How single substitutions changed a designed minibinder against a Knr4/Smi1-like domain

The target was a Knr4/Smi1-like domain-containing protein from Sphingomonadales, possibly one domain of a longer chain: MGVSDRYVGWKKQQLRWFNSPDGRQYGGACQTSVENLEKRYSISIPLDFKEYLLKAVPGSGTDLMDNDYFDWWPIDRIKNIPDEYEHEINNPEIAESAPKYLFFADYLIWCWAWAICCDVGPNYGKVVVIDGNDRFVADSFDAFVDMALTDVDALS
The binder was an 85-residue minibinder, and this starting design served as the first baseline: MKIEIEMDIDTGELREFIEVEPGDFDPEPRAVLIDMLHDIVEHHKFNEREKSETMYVDGKTYEVTLSAEIGEDPRIIRARARRIN

Predicted structure:
Amino acid sequence: MGVSDRYVGWKKQQLRWFNSPDGRQYGGACQTSVENLEKRYSISIPLDFKEYLLKAVPGSGTDLMDNDYFDWWPIDRIKNIPDEYEHEINNPEIAESAPKYLFFADYLIWCWAWAICCDVGPNYGKVVVIDGNDRFVADSFDAFVDMALTDVDALS
Amino acid sequence: MKIEIEMDIDTGELREFIEVEPGDFDPEPRAVLIDMLHDIVEHHKFNEREKSETMYVDGKTYEVTLSAEIGEDPRIIRARARRIN
Repeated sequence: MGVSDRYVGWKKQQLRWFNSPDGRQYGGACQTSVENLEKRYSISIPLDFKEYLLKAVPGSGTDLMDNDYFDWWPIDRIKNIPDEYEHEINNPEIAESAPKYLFFADYLIWCWAWAICCDVGPNYGKVVVIDGNDRFVADSFDAFVDMALTDVDALS
Repeated sequence: MKIEIEMDIDTGELREFIEVEPGDFDPEPRAVLIDMLHDIVEHHKFNEREKSETMYVDGKTYEVTLSAEIGEDPRIIRARARRIN
């Protein structure tokens, strides 16, 4: 089962307070939008995250927060670290290629946020949390989704 | 029904302002707001000052607003729920 199918299955289980039963579709963004994001930041989006963007990323709207208080960003909200975050990254391994990371979700009112490394190299595809103790939390977006389903506290 | 809860970031103290007609009180939106405020205060790092969401409880629709006042005195996180149907 691909990452997009697991994500959609997870979101259907979260239909309680913040996921509208009649609300937005988790049907992904068009290929042009994904290509424009790659072009905008001169990045190569990891294949598992690209699948998520094409098949499952939520549409724009005010009912995007899930019942774990994760706010999953529609593609037009996704930004790299320098465009989104005005503070210093306090992990040199992340900071070194910060323009090549894409934020894709946050907790509550940006109490922290997660980004995925799109810099081809040793950290390609890894997911980080930016919370003032900036660190790697998953080896891939696929692993991140699995942790969200099984051990959500490990993500922060 | 309108609920507004303020939490002082430094002390954790809550102040509640509830406007509800008799028999119309729903405790679940209040519980969710309190839970969110406790989590925000526990981590109290944030790069947004306000976020609005829609909450659905038993056919009722609420506009939920989270906001942070990062002034010098006092430092307040506020959660508000207002029924819109």

The structures and the effects on binding were all computed, by a model that predicts a complex and scores its interface; nothing was measured.

The site on the target was largely aromatic and greasy, with acidic residues set into it. At one end lay Trp17 and Phe18, near a loop carrying Asp63, Leu64 and Met65. Tyr69 and Asp71 came next, and then a strand running from Asp106 through Tyr107, Leu108 and Ile109 to Trp112. Tyr85 and His87 lined the far side. The binder met this surface mainly with its first helix, its third strand and the loop between them. Helix residues Val32, Met36 and Ile40 offered greasy side chains, while Lys51 on the strand reached the target's Asp71 and Asp106.

The first substitution was in the binder's loop. Against the target, phenylalanine 46 to tryptophan made for a binder predicted to be unchanged, so the baseline stayed as it was. Phe46 had rested against the target's Ile109, and Trp46 did the same. One large aromatic ring probably stood in for another on this greasy contact.

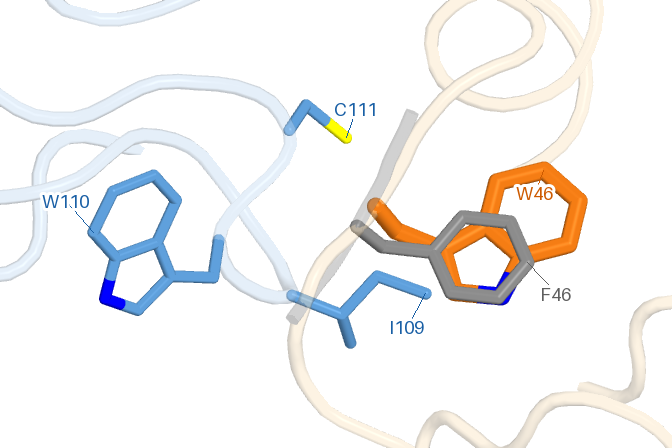
Phenylalanine 46 to tryptophan, with the old side chain gray, the new one orange and the target's Ile109, Trp110 and Cys111 blue. In every panel, a dashed line is a polar contact in that particular model; only those that persist from model to model count as bonds in the text.

The same position was then given a charge. Following phenylalanine 46 to arginine, the binder was predicted to bind the target less tightly, and the baseline was kept. Arg46 left Ile109 and made only marginal contact with the target's Glu86 and His87. A likely reason is that a charged side chain could not replace the ring's greasy contact.

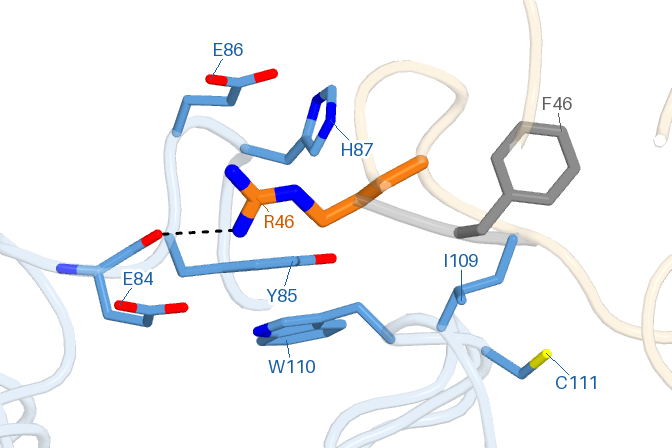
Phenylalanine 46 to arginine, near the target's Glu84, Tyr85, Glu86, His87, Ile109, Trp110 and Cys111.

Next came the third strand. Introducing glutamate 53 to aspartate was predicted to raise binding to the target, and this mutant became the new baseline. Glu53 had touched Phe18 and Met65 and hydrogen-bonded to the backbone of Leu64 and Met65, but its negative charge sat near the target's Asp71. Asp53 kept those contacts, added Leu64 and Asp63, and was no longer listed beside Asp71. The shorter acid may have eased that repulsion, though Asp63 is acidic too, so the explanation is tentative.

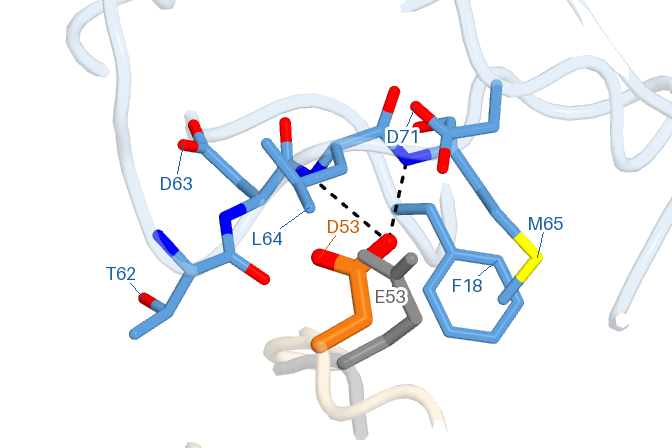
Glutamate 53 to aspartate, with the target's Phe18, Thr62, Asp63, Leu64, Met65 and Asp71.

In the middle of the first helix, Ile40 lay against the target's Leu108, Ile109 and Cys111. On the model's prediction, isoleucine 40 to arginine would make binding much weaker, and the baseline stood. Arg40 hydrogen-bonded to the backbone of Trp110 and still touched Cys111, but lost Leu108 and Ile109. The binder also settled differently on the target, and Glu28 and Val32 came away from Trp17. Placing a charge in a greasy contact probably cost more than the new hydrogen bond returned.

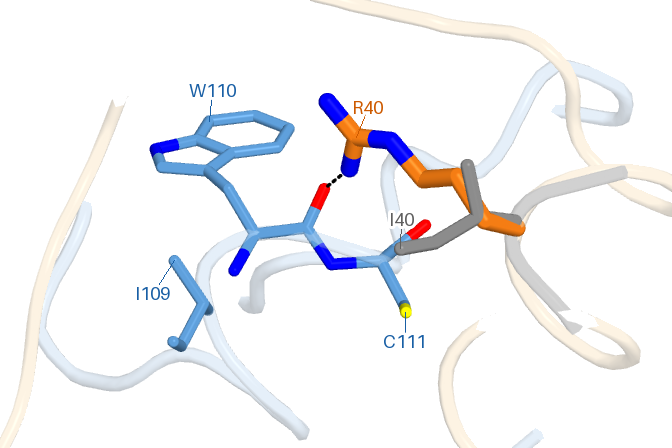
Isoleucine 40 to arginine, with the old binder laid onto the new pose and the target's Ile109, Trp110 and Cys111 drawn.

The next entry was methionine 55 to asparagine, on the third strand: binder against the target, a large predicted regression from the baseline, which was retained. Met55 had covered both Trp17 and Phe18 of the target. Asn55 held on to Trp17 alone, and the binder's Val32 lost Phe18 as well. A small polar side chain was probably a poor match for two aromatic rings.

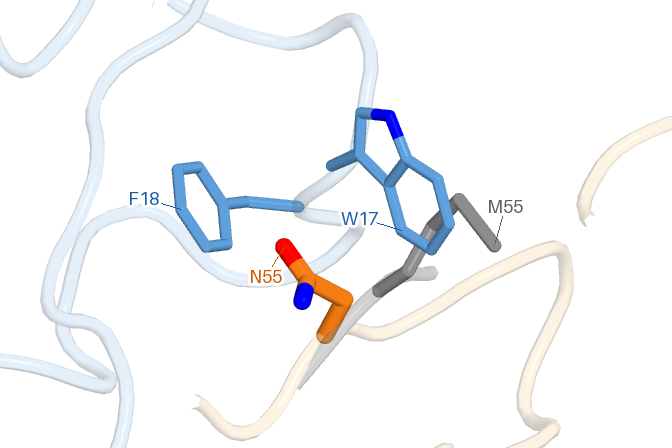
Methionine 55 to asparagine, beside the target's Trp17 and Phe18.

The asparagine 47 to aspartate mutant was built from the baseline, in the same loop as Phe46. Toward the target, it was predicted to be the stronger binder, and it became the new baseline. Asn47 had only grazed the target's Glu86, whereas Asp47 hydrogen-bonded to His87 and lay against it. That contact may have helped, but Asn47 had been modelled with a bond to His87 in the starting design too, so it is not a full explanation.

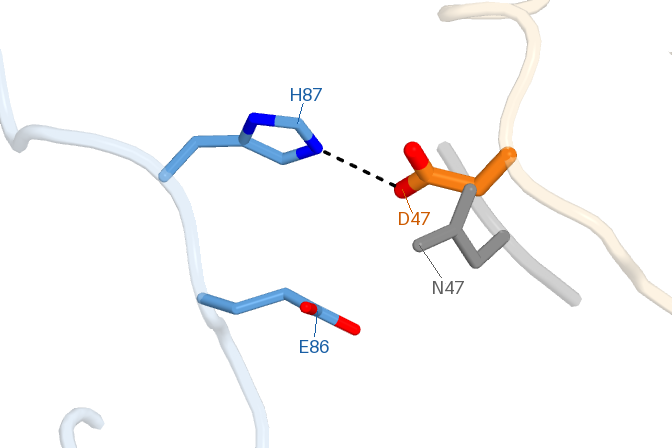
Asparagine 47 to aspartate, with the target's Glu86 and His87.

Back on the helix, Asp35 hydrogen-bonded to the target's Tyr69. Against the target, aspartate 35 to glutamate made for an unchanged binder by prediction, and the baseline was not replaced. Glu35 kept the hydrogen bond and rested against the ring as well. The two side chains carry the same acidic group, which probably explains why the extra length mattered little.

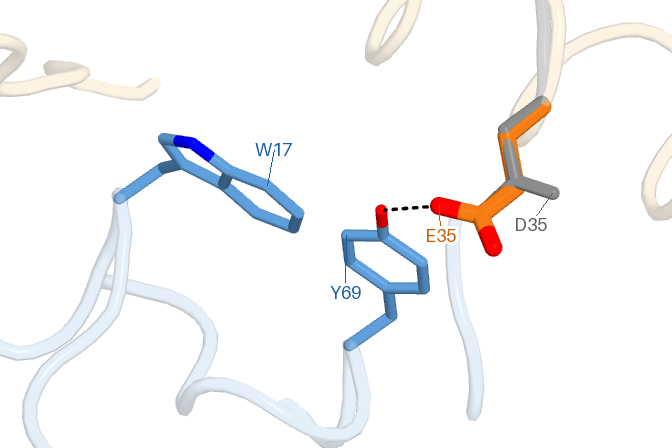
Aspartate 35 to glutamate, near the target's Trp17 and Tyr69.

On the fourth strand, Leu66 touched the target's Ile109. Following leucine 66 to phenylalanine, the binder was predicted to bind the target less tightly, and the baseline held. Phe66 still touched Ile109, and Lys51 now did too, while Glu28 lost its packing against Trp17. These contacts do not clearly account for the drop; the bulk of the ring may have been hard to accommodate.

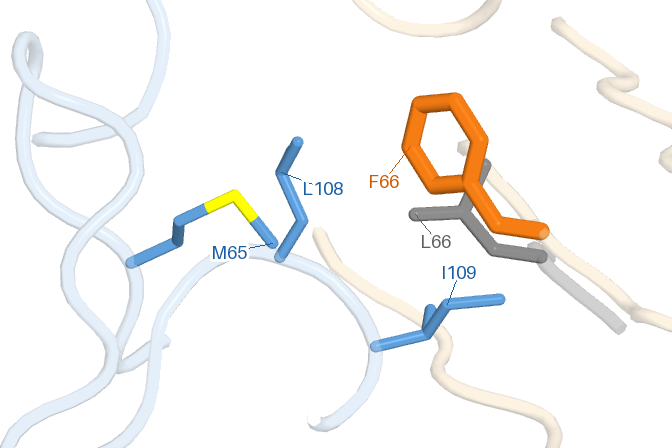
Leucine 66 to phenylalanine, with the target's Met65, Leu108 and Ile109.

Position 35 was tried again, this time without its charge. Introducing aspartate 35 to leucine was predicted to lower binding to the target greatly, and the baseline was unchanged. The model could not place this mutant on the target with any confidence, so there were no new contacts to read. Leucine cannot make the side-chain hydrogen bond to Tyr69 that both aspartate and glutamate made, and that loss is the likeliest reason.

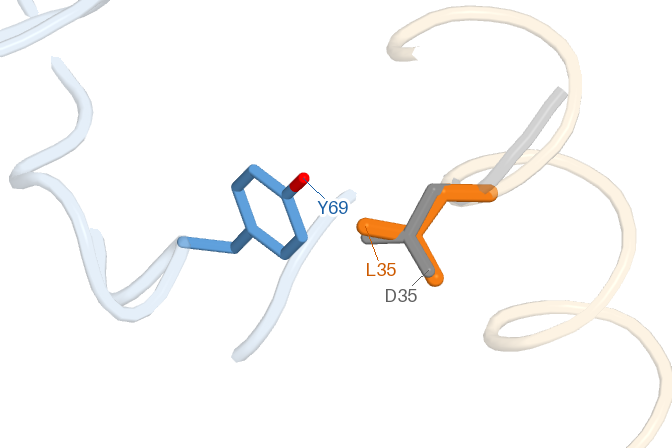
Aspartate 35 to leucine, with the mutant laid onto the earlier design's pose and the target's Tyr69 drawn.

Lys51, on the third strand, formed salt bridges with the target's Asp71 and Asp106, hydrogen-bonded to the backbone of Leu108, and lay along Leu64 and Met65. On the model's prediction, lysine 51 to valine would make binding much weaker, so the baseline remained. Val51 touched only Ile109. The likely cause was the loss of a positive charge facing two acidic residues.

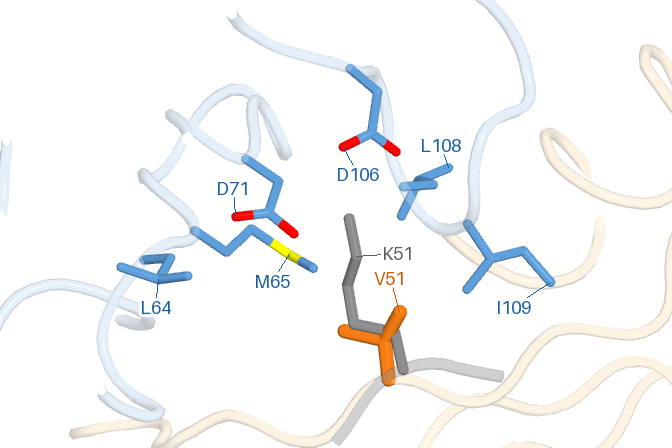
Lysine 51 to valine, with the target's Leu64, Met65, Asp71, Asp106, Leu108 and Ile109.

Two residues earlier on that strand, Arg49 lay across the target's Ile109 and Trp110. The entry for arginine 49 to glutamine, binder against the target, was a predicted regression from the baseline, which was kept. Gln49 made no lasting contact with the target, and Asp47 lost its packing against His87. Glutamine is shorter, and probably could not cover the same surface.

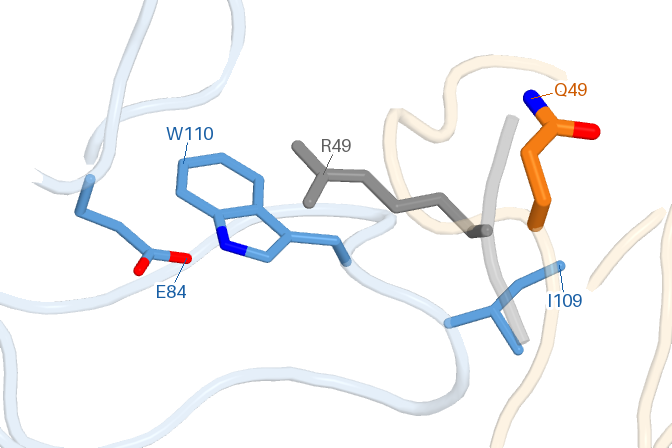
Arginine 49 to glutamine, near the target's Glu84, Ile109 and Trp110.

The aspartate 39 to tyrosine mutant was built from the baseline, on the helix. Toward the target, it was predicted to be much the weaker binder, and it was not carried forward. Asp39 had hydrogen-bonded to the target's Tyr107. Tyr39 lay against Cys111 and Trp112 instead, the whole binder moved, and Glu28 and Val32 lost Trp17. The larger ring probably did not fit where the small acid had been.

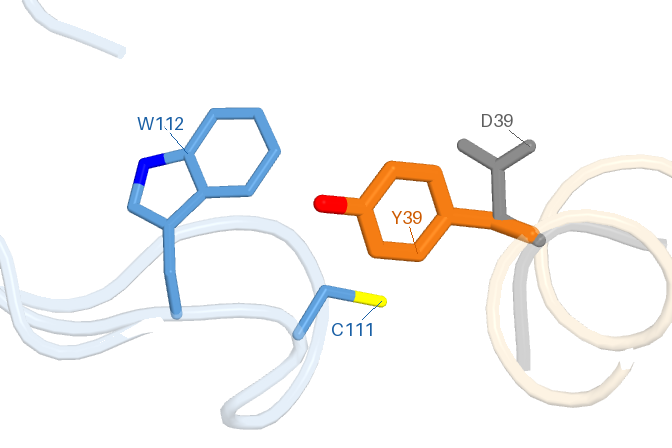
Aspartate 39 to tyrosine, with the old binder laid onto the new pose and the target's Cys111 and Trp112 drawn.

The loop's Asp47 was then stripped of its side chain. Against the target, aspartate 47 to glycine made for a binder predicted to be unchanged, and the baseline stayed. Gly47 lost the contact with His87, while neighboring Phe46 moved onto Tyr85, His87 and Trp110. Those new contacts may have compensated. Either way, the hydrogen bond from Asp47 did not look essential.

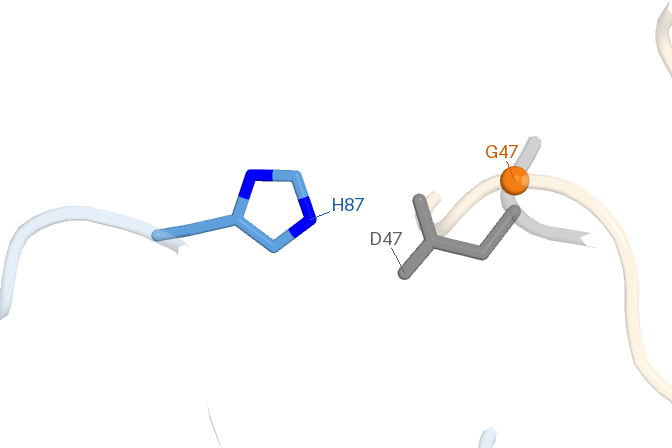
Aspartate 47 to glycine, beside the target's His87.

Glu50, on the third strand, had only brushed the target's Ile109. Following glutamate 50 to tryptophan, the binder was predicted to bind the target far less tightly, and the baseline was retained. The model found no placement it could trust. So slight an original contact does not explain so large an effect; the bulk of tryptophan may have been disruptive.

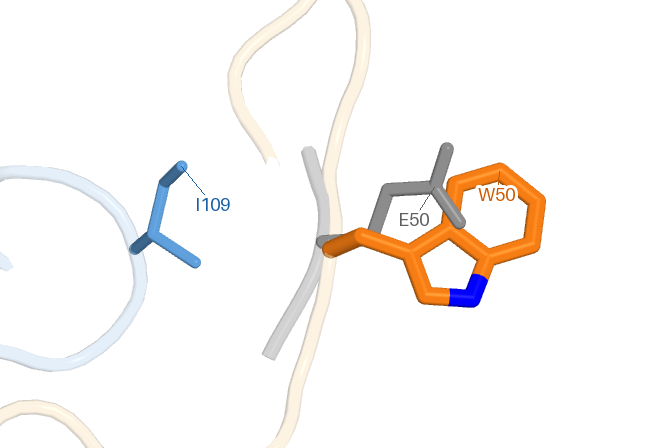
Glutamate 50 to tryptophan, with the target's Ile109.

In the loop, Lys45 hydrogen-bonded to the target's Tyr85 and touched Asp131. Introducing lysine 45 to arginine was predicted to leave binding to the target intact, so the baseline did not change. Arg45 kept both contacts and added Trp110, Cys111 and a hydrogen bond to the backbone of Asp131, while Glu28 and His44 each lost a contact. The retained positive charge probably kept the two equivalent.

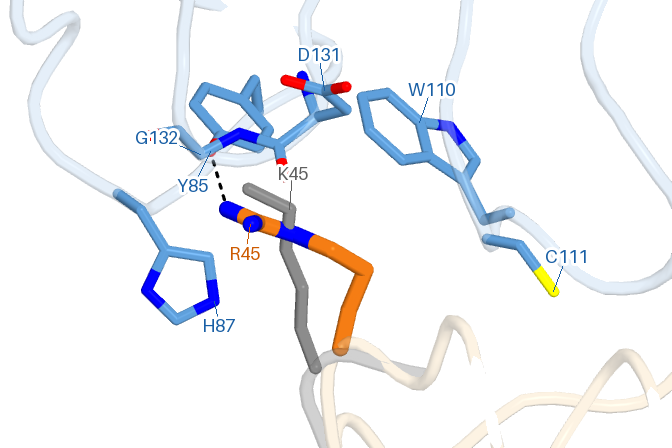
Lysine 45 to arginine, with the target's Tyr85, His87, Trp110, Cys111, Asp131 and Gly132.

Position 40 came up once more. On the model's prediction, isoleucine 40 to proline would make binding much weaker, and the baseline stood. Pro40 touched nothing on the target for long, and His43 lost Cys111 and Trp112. The missing greasy contact probably mattered, but proline also fits poorly inside a helix, and the two effects cannot be separated here.

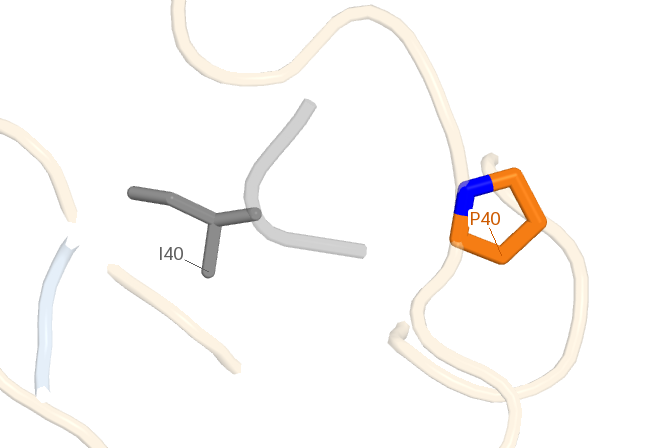
Isoleucine 40 to proline, with the old binder laid onto the new pose and no target residue close enough to be drawn.

Near the start of the helix, Glu28 hydrogen-bonded to the target's Trp17 and lay against its ring. The entry for glutamate 28 to aspartate, binder against the target, was a predicted regression from the baseline, which was kept. Asp28 had no durable contact with the target. The charge was the same, so the shorter reach was probably to blame.

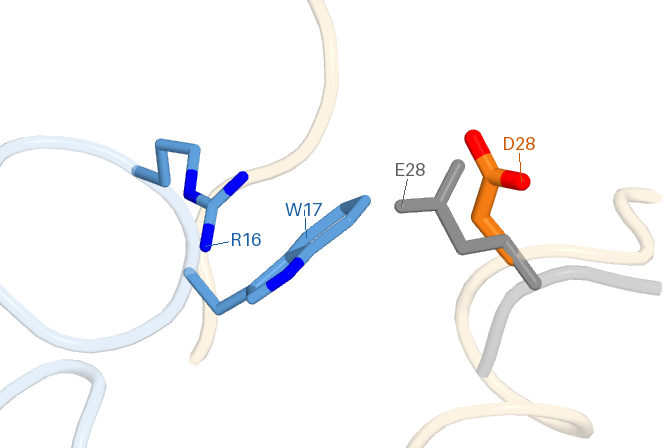
Glutamate 28 to aspartate, near the target's Arg16 and Trp17.

The best design overall therefore carried two substitutions, glutamate 53 to aspartate and asparagine 47 to aspartate, and was predicted to bind far better than the starting design: MKIEIEMDIDTGELREFIEVEPGDFDPEPRAVLIDMLHDIVEHHKFDEREKSDTMYVDGKTYEVTLSAEIGEDPRIIRARARRIN

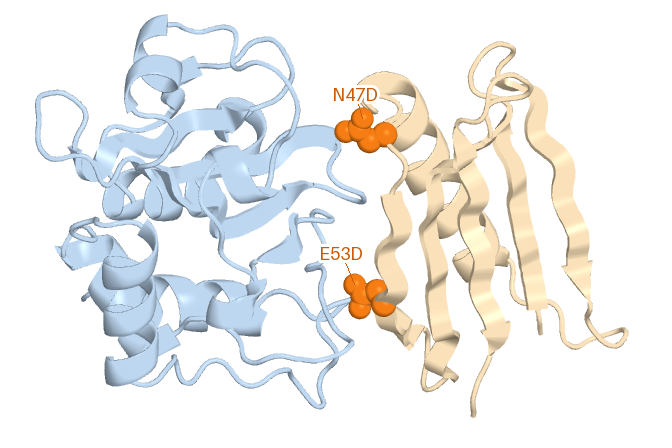
The whole final complex, with the target pale blue, the binder pale orange and the side chains that differ from the start shown as orange spheres.

What, then, did this target want from a binder? The predictions favored a greasy side chain at position 40, against Leu108, Ile109 and Cys111, and methionine at 55, over Trp17 and Phe18. They favored lysine at 51, facing Asp71 and Asp106, and an acid at 35, where aspartate and glutamate served equally for Tyr69. Aspartate at 39, bonded to Tyr107, was far better than tyrosine.

Length mattered in places. Glutamate was preferred at 28, aspartate at 53, and arginine over glutamine at 49. Position 45 accepted lysine or arginine, and position 46 either large aromatic but not arginine. At 47, aspartate improved on asparagine, yet glycine matched it, so the reason for that gain remains open.

The predictions advised against charge or proline at 40, loss of charge at 35 or 51, and added aromatic bulk at 39, 50 or 66.